The target is a lectin from Halomonas.

Target sequence: MKLWSGNVSAAAENGISSGVKVSKGDVITILANGWVKYASSEHAWAAPQGAAGRSDLPESIATLVAVINGTKYSVGNYLYRWEVPEAGEISFLFNDRPGTFSDNSGEFDVEVYAEASQSNAETWDGVLPGNSVDGVETNMAVKKGDVISIRASGGIHISQEGKELGPDGSMRGSSKNAIFPPAQLASVVMKIAGTYYPVGKELSEFVVPEDGEVSFIVNDEPGSHADNRGEFSIHMDVKRA

Starting binder, a 68-residue minibinder: MTVEEIMEQASNIYKDFLKALEERLEFAKAEGRDSEEERLEVAINELYLFKFYLDQLALRVERDRKNQ

In silico complex, binder last:
Amino acid sequence: MKLWSGNVSAAAENGISSGVKVSKGDVITILANGWVKYASSEHAWAAPQGAAGRSDLPESIATLVAVINGTKYSVGNYLYRWEVPEAGEISFLFNDRPGTFSDNSGEFDVEVYAEASQSNAETWDGVLPGNSVDGVETNMAVKKGDVISIRASGGIHISQEGKELGPDGSMRGSSKNAIFPPAQLASVVMKIAGTYYPVGKELSEFVVPEDGEVSFIVNDEPGSHADNRGEFSIHMDVKRA
Amino acid sequence: MTVEEIMEQASNIYKDFLKALEERLEFAKAEGRDSEEERLEVAINELYLFKFYLDQLALRVERDRKNQ
Repeated sequence: MKLWSGNVSAAAENGISSGVKVSKGDVITILANGWVKYASSEHAWAAPQGAAGRSDLPESIATLVAVINGTKYSVGNYLYRWEVPEAGEISFLFNDRPGTFSDNSGEFDVEVYAEASQSNAETWDGVLPGNSVDGVETNMAVKKGDVISIRASGGIHISQEGKELGPDGSMRGSSKNAIFPPAQLASVVMKIAGTYYPVGKELSEFVVPEDGEVSFIVNDEPGSHADNRGEFSIHMDVKRA
Repeated sequence: MTVEEIMEQASNIYKDFLKALEERLEFAKAEGRDSEEERLEVAINELYLFKFYLDQLALRVERDRKNQ
């Protein structure tokens, strides 16, 4: 159910109230799109996820955040089935540095959806280091027909001078020598019972095809992990059949 | 034709297509045809992603019928 839809001006130093009131444990989805201008230069654009080409900025600066009771929560282009950590009214903010809002222009289109309040699904939260040769084990067993939803965030570097890569991996495509050649190089992939599945930034409502324990790995070439840096943060939930 | 029969036929079409591509790939490797080899490897990888979505559809159909 859509709770709110509105525009979030990049120039609004105090953010924009959605009027959405939440309780701790509510589950909501936030979607955002658009581009804003944060300076007069030709290339000073930001998406809700952040300023293009500005990996040098501190975390969350020049991104869309949600604000509840003065606490900022990273949103970016989306939060899927986010469990709200505290009660309050949600505001949205293009999180620029204080005093730098006057030359900003443009706005994000933001939508908020209530998700059905579910009893706790089994969940796993973990870190997948870029230099992990064997990936990470969740120690969660799943059965055919179970439904998995996965979100990943963060970034890794697979070369000394390369750009930070998100969970979707390299836009240059796959490598035939990668652990799982069908997926983008350096992307997040999942393994169940010896079979790999593409994940990337998000895999929603995946129906488990066979029994097994779930693990994640960076889709790099075997032997290439040692000088990788950074990590992905992974959230998985399992709804039992 | 039932939905299960349609999904089974789609799976068989995928298997036939993959087999044809893999046979062509083995031939290209044996002949040293690097450009053809690369093109076929891309095609096989993209076909595998199609199979991934097809398998997910089949599982969702099966699950939805059980829940009715």

Nothing here is measured in a lab: the structures and the effect of every change are computed predictions.

The first variant carries Glu62Met + Arg63Lys and is predicted to be a weaker binder than the starting design, which serves as the reference. Both positions lie in the binder's second helix, where the changes remove a negative charge and exchange one positive side chain for another. Neither design settles into a reliable position on the target, so contacts cannot explain the drop.

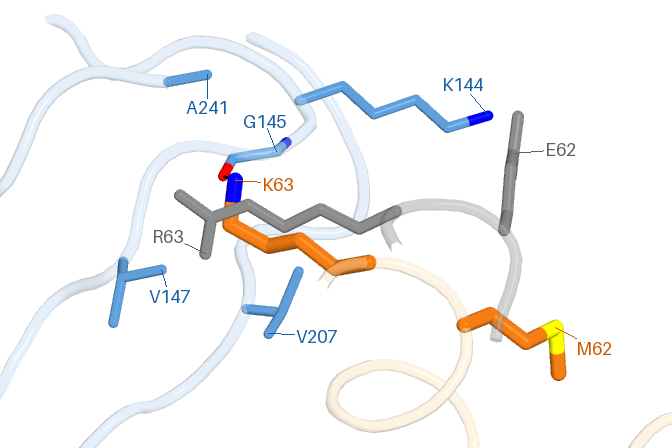
Arg63Lys and Glu62Met near target Lys144, Gly145, Val147 and Val207, with old side chains in gray, new ones in orange and target residues in blue. The close-ups each come from a single predicted structure, whose polar contacts are dashed; some don't hold up in repeat predictions, and the text doesn't count them.

It would seem that Gln56Ile + Leu59Ser leaves predicted affinity about where it was. On neighbouring turns of helix 2, a polar side chain becomes hydrophobic and a hydrophobic one becomes small and polar. The binder's placement remains uncertain, so the tie says little about either position. The starting design stays the reference.

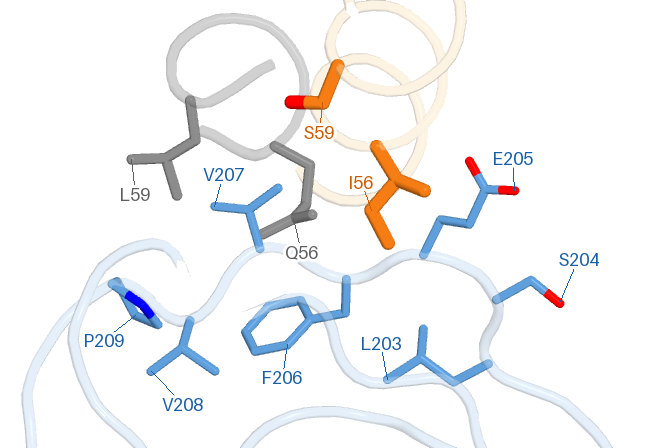
Gln56Ile and Leu59Ser with the target stretch from Leu203 to Pro209.

In terms of modelled binding, Glu41Asp + Arg63Met puts the binder on par with the reference. The first change shortens an acidic side chain in helix 2, and the second removes a positive charge farther along it. There is still no dependable pose to interpret, and neither change is kept.

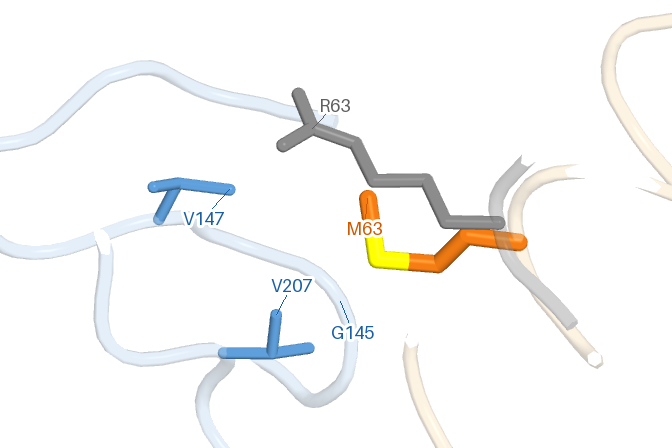
Arg63Met with target Gly145, Val147 and Val207.

Predicted affinity for the Tyr48Lys + Lys51Ile variant goes down. The middle of helix 2 loses an aromatic ring, and a positive charge moves by about one turn. With both complexes poorly defined, the loss cannot be traced to a contact, and the pair is dropped.

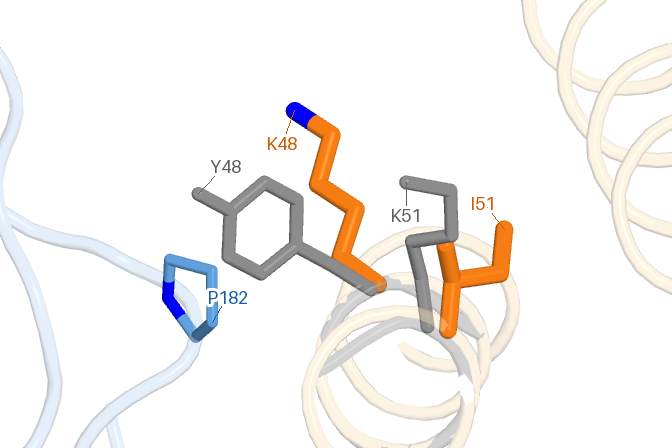
Tyr48Lys and Lys51Ile near target Pro182, with the old binder laid onto the new pose.

Carrying Glu31Ala + Phe52Met, the modelled complex appears more stable than the reference, and the binder now takes up a defined position. Met52, in helix 2, packs against target Tyr197 and Pro198. Methionine is hydrophobic but flexible, and may fit around those two rings more easily than a rigid phenylalanine. Ala31, in helix 1, makes no lasting contact with the target, though removing a charge there could help indirectly, so the credit cannot be divided. This variant becomes the reference.

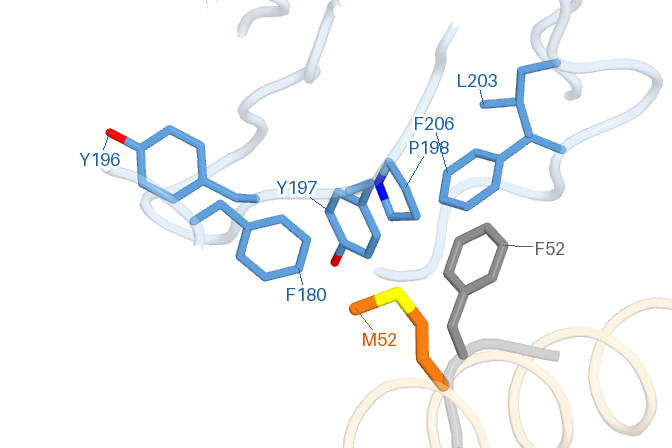
Phe52Met among target Phe180, Tyr197, Pro198 and Phe206.

The binder with Phe27Trp + Tyr48Lys is predicted to be weaker than the new reference. Position 27, in helix 1, has no steady contact in this pose with either ring. Binder Tyr48 packs against target Phe180 and Pro182, and lysine keeps neither contact. Nearby, binder Leu49 loses target Phe180, while Met52 trades Pro198 for Phe180. A broad aromatic face suits a patch of phenylalanine and proline better than a slender, charged chain does, which makes the loss of Tyr48 the likelier cause. Both changes are discarded.

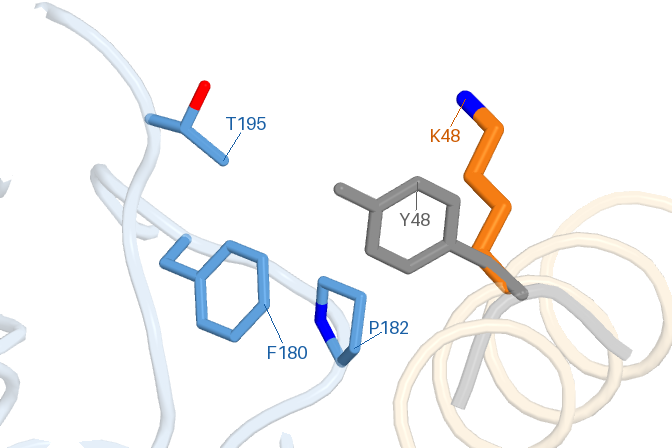
Tyr48Lys with target Phe180, Pro182 and Thr195.

It would seem that Lys19Ile + Leu40Lys leaves predicted affinity far higher. Yet neither position 19 in helix 1 nor position 40 in helix 2 steadily touches the target, before or after. Instead the pose shifts and helix 1 engages: binder Arg24 hydrogen-bonds to target Ser175 and the backbone of Pro182, and binder Phe27 packs against target Met171. A hydrogen bond from binder Arg60 to the backbone of target Glu205 is given up. The new grip on the target's loops plausibly accounts for the gain, but the contacts do not show how the changes bring it about. Both are carried forward in the new reference.

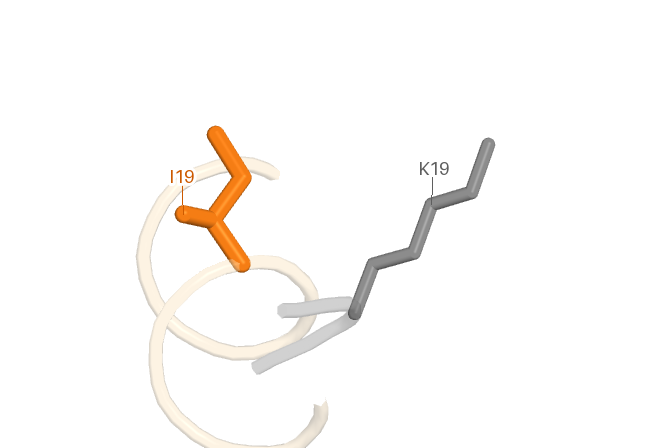
Lys19Ile, with the old binder laid onto the new pose and no target residue close enough to be drawn.

In terms of modelled binding, Arg33Gln + Asn45His makes the binder inferior to the reference. Arg33, in the loop between the binder's helices, hydrogen-bonds to the backbone of target Arg172 and packs against Ser174, and the shorter glutamine does neither. In helix 2, His45 keeps the asparagine's packing against target Pro181 and Pro182 but loses its hydrogen bond to the Pro181 backbone. The backbone of binder Ala30 also lets go of target Arg172, which binder Phe27 now touches. Either change could be responsible for this thinning of polar contacts, and the reference stands.

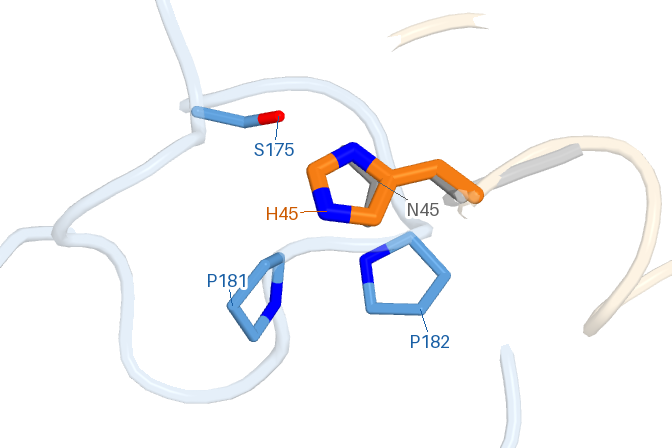
Asn45His with target Ser175, Pro181 and Pro182.

Predicted affinity for the Arg33Gly + Leu59Tyr variant goes down sharply. Glycine has no side chain with which to hold target Arg172 and Ser174. Toward the end of helix 2, Leu59 rests against target Val207 and Pro209, whereas the bulkier tyrosine keeps only Val207. The pose shifts, binder Phe27 slides from target Met171 onto Arg172, Gly173 and Ser174, and the hydrogen bonds from binder Ala30 and Asn45 disappear. Disturbing two distant parts of the interface at once probably explains the size of the fall. Neither change is kept.

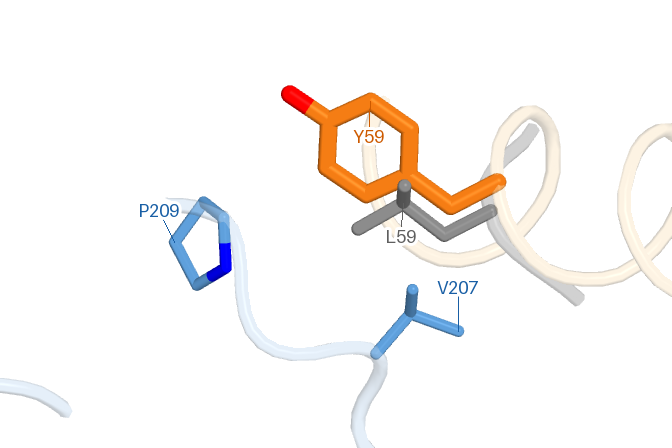
Leu59Tyr with target Val207 and Pro209, with the old binder laid onto the new pose.

Carrying Arg33Trp + Leu49Ile, the modelled complex appears far less stable than the reference. Trp33 lies against target Gly173 and Ser174 without replacing the arginine's hydrogen bond to Arg172, and the bond from binder Ala30 is lost again. In helix 2, Leu49 touches target Phe180, Pro182 and Pro198, while isoleucine reaches only the two prolines. Isoleucine branches closer to the backbone and is less at home in a helix, so equal size need not mean equal fit. Both changes may contribute, and both are dropped.

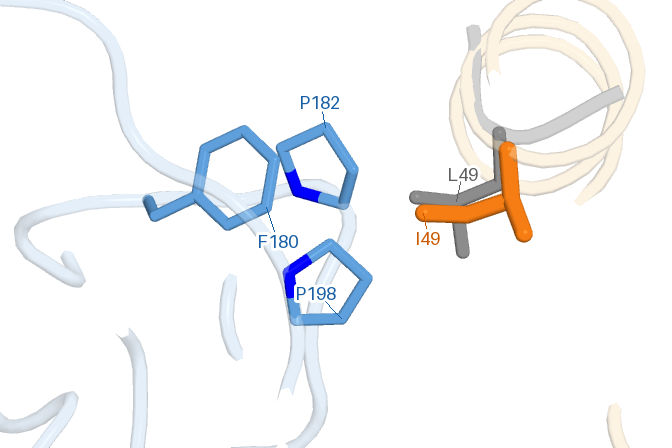
Leu49Ile with target Phe180, Pro182 and Pro198.

The binder with Ala30Leu + Arg63Glu is predicted to be comparable to the reference. In place of the alanine's backbone hydrogen bond to target Arg172, Leu30 in helix 1 only grazes target Ala52 and Arg172, and binder Phe27 picks up contact with Arg172. At position 63, packing against target Val147 gives way to packing against Gly145. A tie despite a charge reversal suggests that position 63 need not be positive and that the Ala30 bond is dispensable, although opposing effects could be cancelling. The reference is unchanged.

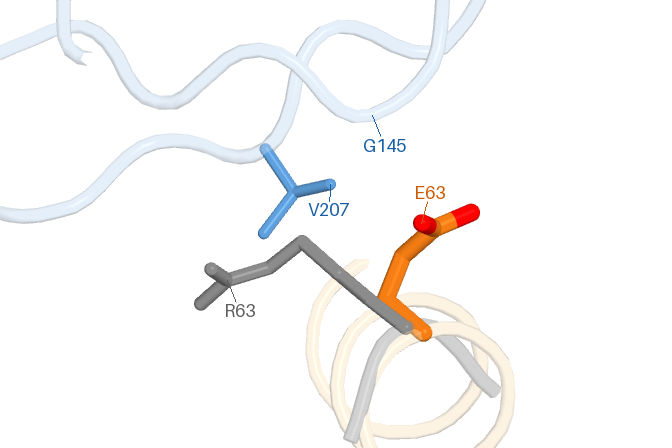
Arg63Glu with target Gly145 and Val207, with the old binder laid onto the new pose.

It would seem that Arg33Gln + Arg60Leu leaves predicted affinity far lower. Gln33 only brushes target Ser174, and the hydrogen bonds from binder positions 30 and 33 to target Arg172 are both gone. In helix 2, Leu60 packs against target Val207, which the arginine hardly reaches, but this does not rescue the variant. Glutamine, glycine and tryptophan at position 33 have all accompanied a loss, pointing to a need for arginine's long reach and hydrogen-bond donors. The contacts do not explain why this pair fares worse than the earlier one with Gln33. It is set aside.

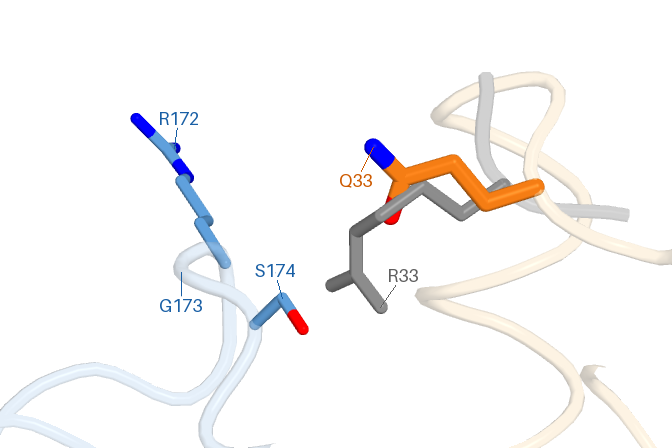
Arg33Gln with target Arg172, Gly173 and Ser174.

In terms of modelled binding, Ala30Phe + Asn45Gln makes the binder far inferior to the reference. Phe30 has no lasting contact with the target. Gln45, one carbon longer than asparagine, still packs against target Pro181 and Pro182 but hydrogen-bonds to Ser174 instead of the Pro181 backbone. Binder Arg24 loses its bonds to target Ser175 and Pro182, and binder Phe27 moves from Met171 to Arg172. These are the very contacts that arrived with the earlier large gain, so their loss is a likely cause, whichever change triggers it. Neither is retained.

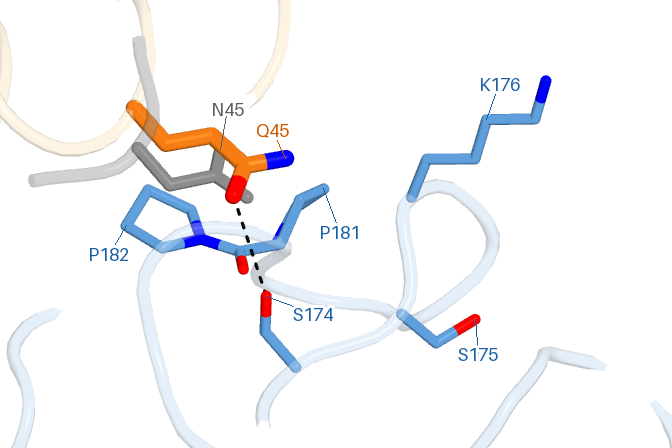
Asn45Gln with target Ser174, Ser175, Lys176, Pro181 and Pro182.

Predicted affinity for the Gln56Tyr + Leu59Met variant goes down steeply, and the binder no longer has a reliable pose. In the reference, Gln56 packs against target Phe206 and Val207 and hydrogen-bonds to the Val207 backbone, while Leu59 covers Val207 and Pro209. A glutamine amide is well suited to an exposed strand backbone, and tyrosine probably cannot reproduce that geometry. Methionine also lacks leucine's compact, branched shape. Their separate effects are unknown, and the reference stays.

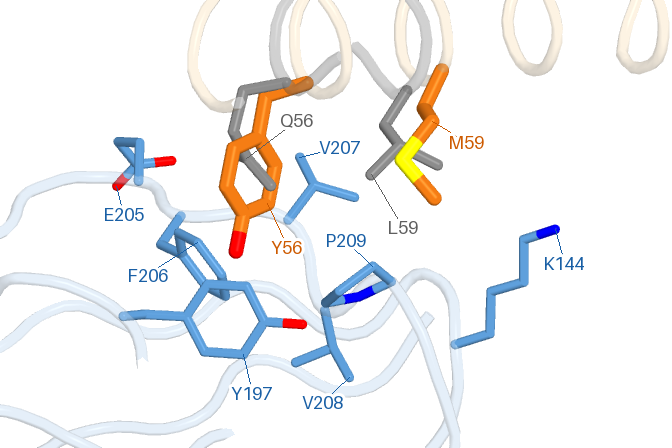
Gln56Tyr and Leu59Met with target Tyr197, Phe206, Val207 and Pro209, with the variant laid onto the earlier design's pose.

Carrying Phe27Trp + Asn45Trp, the modelled complex appears more stable than the reference. Trp27 spans target Met171 and Arg172, where phenylalanine touches only Met171. Trp45 gives up the asparagine's hydrogen bond but extends its packing from target Pro181 and Pro182 to Lys176, and binder Arg24 gains a bond to the Pro181 backbone. Broad indole rings lie well against prolines and the long side chains of methionine, arginine and lysine, so wider coverage is a reasonable explanation. Phe27Trp appeared earlier in a losing pair, but in a pose where it had no steady contact. Both tryptophans pass into the new reference.

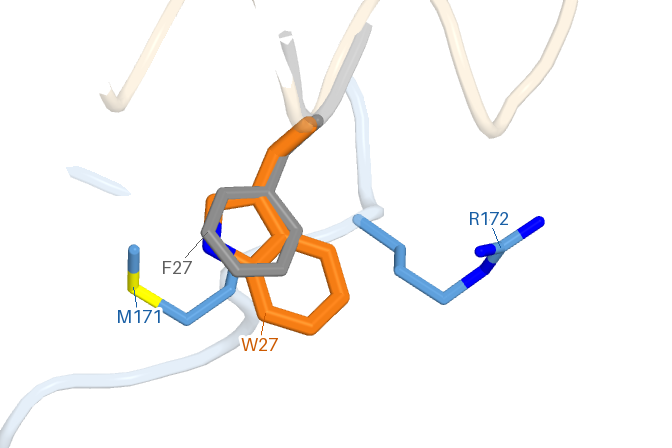
Phe27Trp with target Met171 and Arg172.

The binder with Trp27Asp + Trp45Tyr is predicted to be weaker than this reference. Asp27 still touches target Met171 and Arg172 and adds a hydrogen bond to Ser55, while Tyr45 keeps the two prolines but loses Lys176. New contacts form along helix 1: binder Asn12 and Asp16 hydrogen-bond to the backbone of target Ala32 and to Asn77, respectively, and binder Lys15 packs against target Trp35. These apparently fail to make up for the surface the two tryptophans cover, and the changes are dropped.

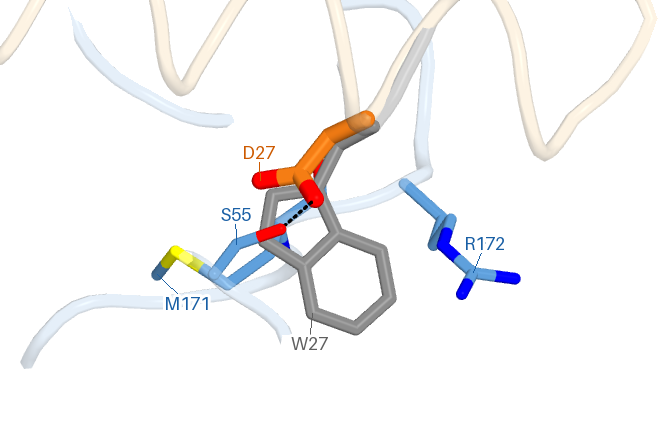
Trp27Asp with target Ser55, Met171 and Arg172, with the old binder laid onto the new pose.

It would seem that Trp45Leu + Arg63Trp leaves predicted affinity far lower, with no dependable pose remaining. Leucine is probably too small to cover target Lys176, Pro181 and Pro182 as tryptophan does, and it cannot hydrogen-bond as asparagine did. In the reference, Arg63 bonds to the backbone of target Gly145 and packs against Val147 and Val207, though it sits near the like charge of Lys239. Since glutamate was tolerated there earlier, the bulk of Trp63 is a likelier problem than the lost charge. Neither change is kept.

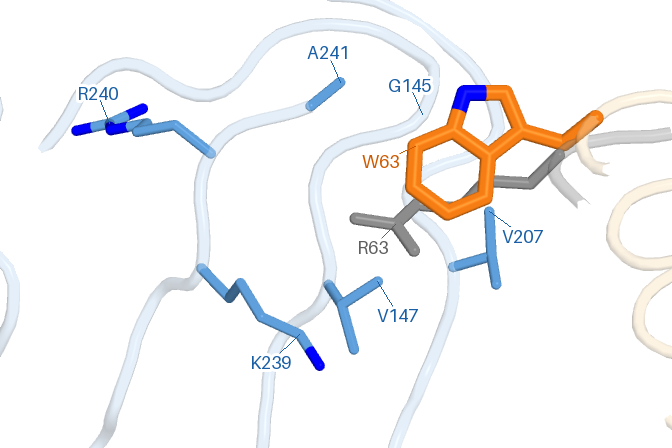
Arg63Trp with target Gly145, Val147, Val207 and Lys239, with the variant laid onto the earlier design's pose.

In terms of modelled binding, Leu49Val + Leu59Ile makes the binder far inferior to the reference, and its placement again becomes uncertain. In the reference, Leu49 packs against target Pro182 and Pro198, and Leu59 against Val207 and Pro209. Both replacements stay hydrophobic but branch next to the backbone, which may shorten their reach and make helix 2 less stable. The pair is discarded.

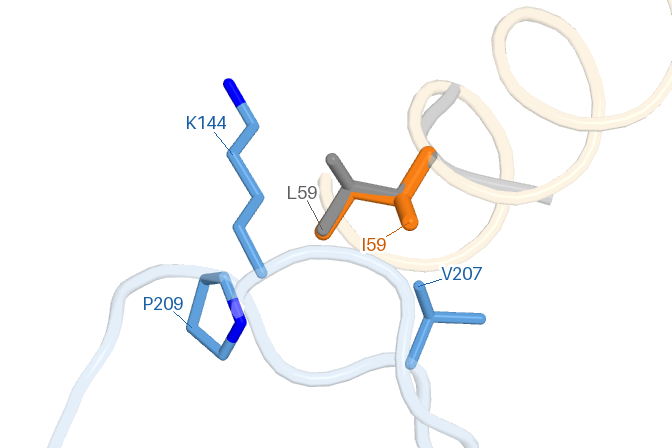
Leu59Ile with target Lys144, Val207 and Pro209, with the variant laid onto the earlier design's pose.

The best design overall is the reference reached with Phe27Trp + Asn45Trp, which also carries Glu31Ala + Phe52Met and Lys19Ile + Leu40Lys. It is predicted to bind far better than the starting design, with a confidently modelled interface.

Final binder: MTVEEIMEQASNIYKDFLIALEERLEWAKAAGRDSEEERKEVAIWELYLFKMYLDQLALRVERDRKNQ

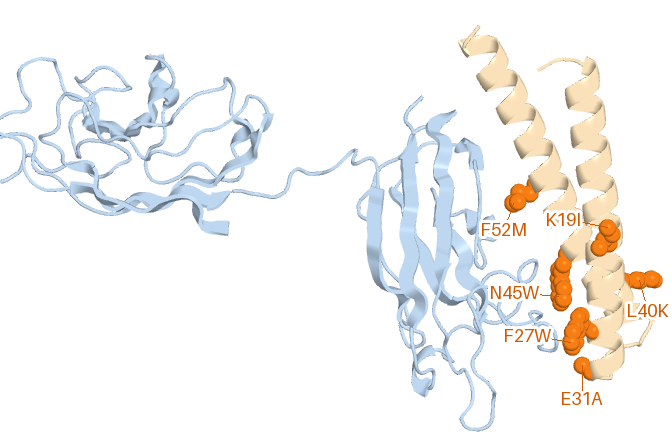
The whole final complex, with the target in pale blue, the binder in pale orange and side chains that differ from the start as orange spheres.

Against this lectin, the predictions favor a binder that lays one helix along a mostly nonpolar track while anchoring itself to the adjoining loops. Every change came in a pair, so preferences at single positions are inferences. Along helix 2, the favored side chains are a large aromatic at 45 over target Lys176, Pro181 and Pro182, tyrosine at 48 on Phe180 and Pro182, leucine at 49 on Pro182 and Pro198, and flexible methionine at 52 on Tyr197 and Pro198. Farther along, glutamine at 56 bonds to the backbone of target Val207, and leucine at 59 covers Val207 and Pro209.

At the loops, the predictions favor tryptophan at 27 against target Met171 and Arg172, and long hydrogen-bond donors: binder Arg24 for target Ser175 and the Pro181 and Pro182 backbone, and binder Arg33 for the Arg172 backbone. Binder Glu23 also packs against target Met171, and binder Glu41 forms a salt bridge with target Lys176, though neither is tested in this pose. Ile19 and Lys40 are worth keeping together despite making no steady contact, and position 63 seems to tolerate either charge.

The predictions disfavor replacing Arg33, putting lysine at 48, shrinking the two tryptophans, adding bulky rings at 30, 56, 59 or 63, and exchanging the leucines at 49 and 59 even for close hydrophobic relatives.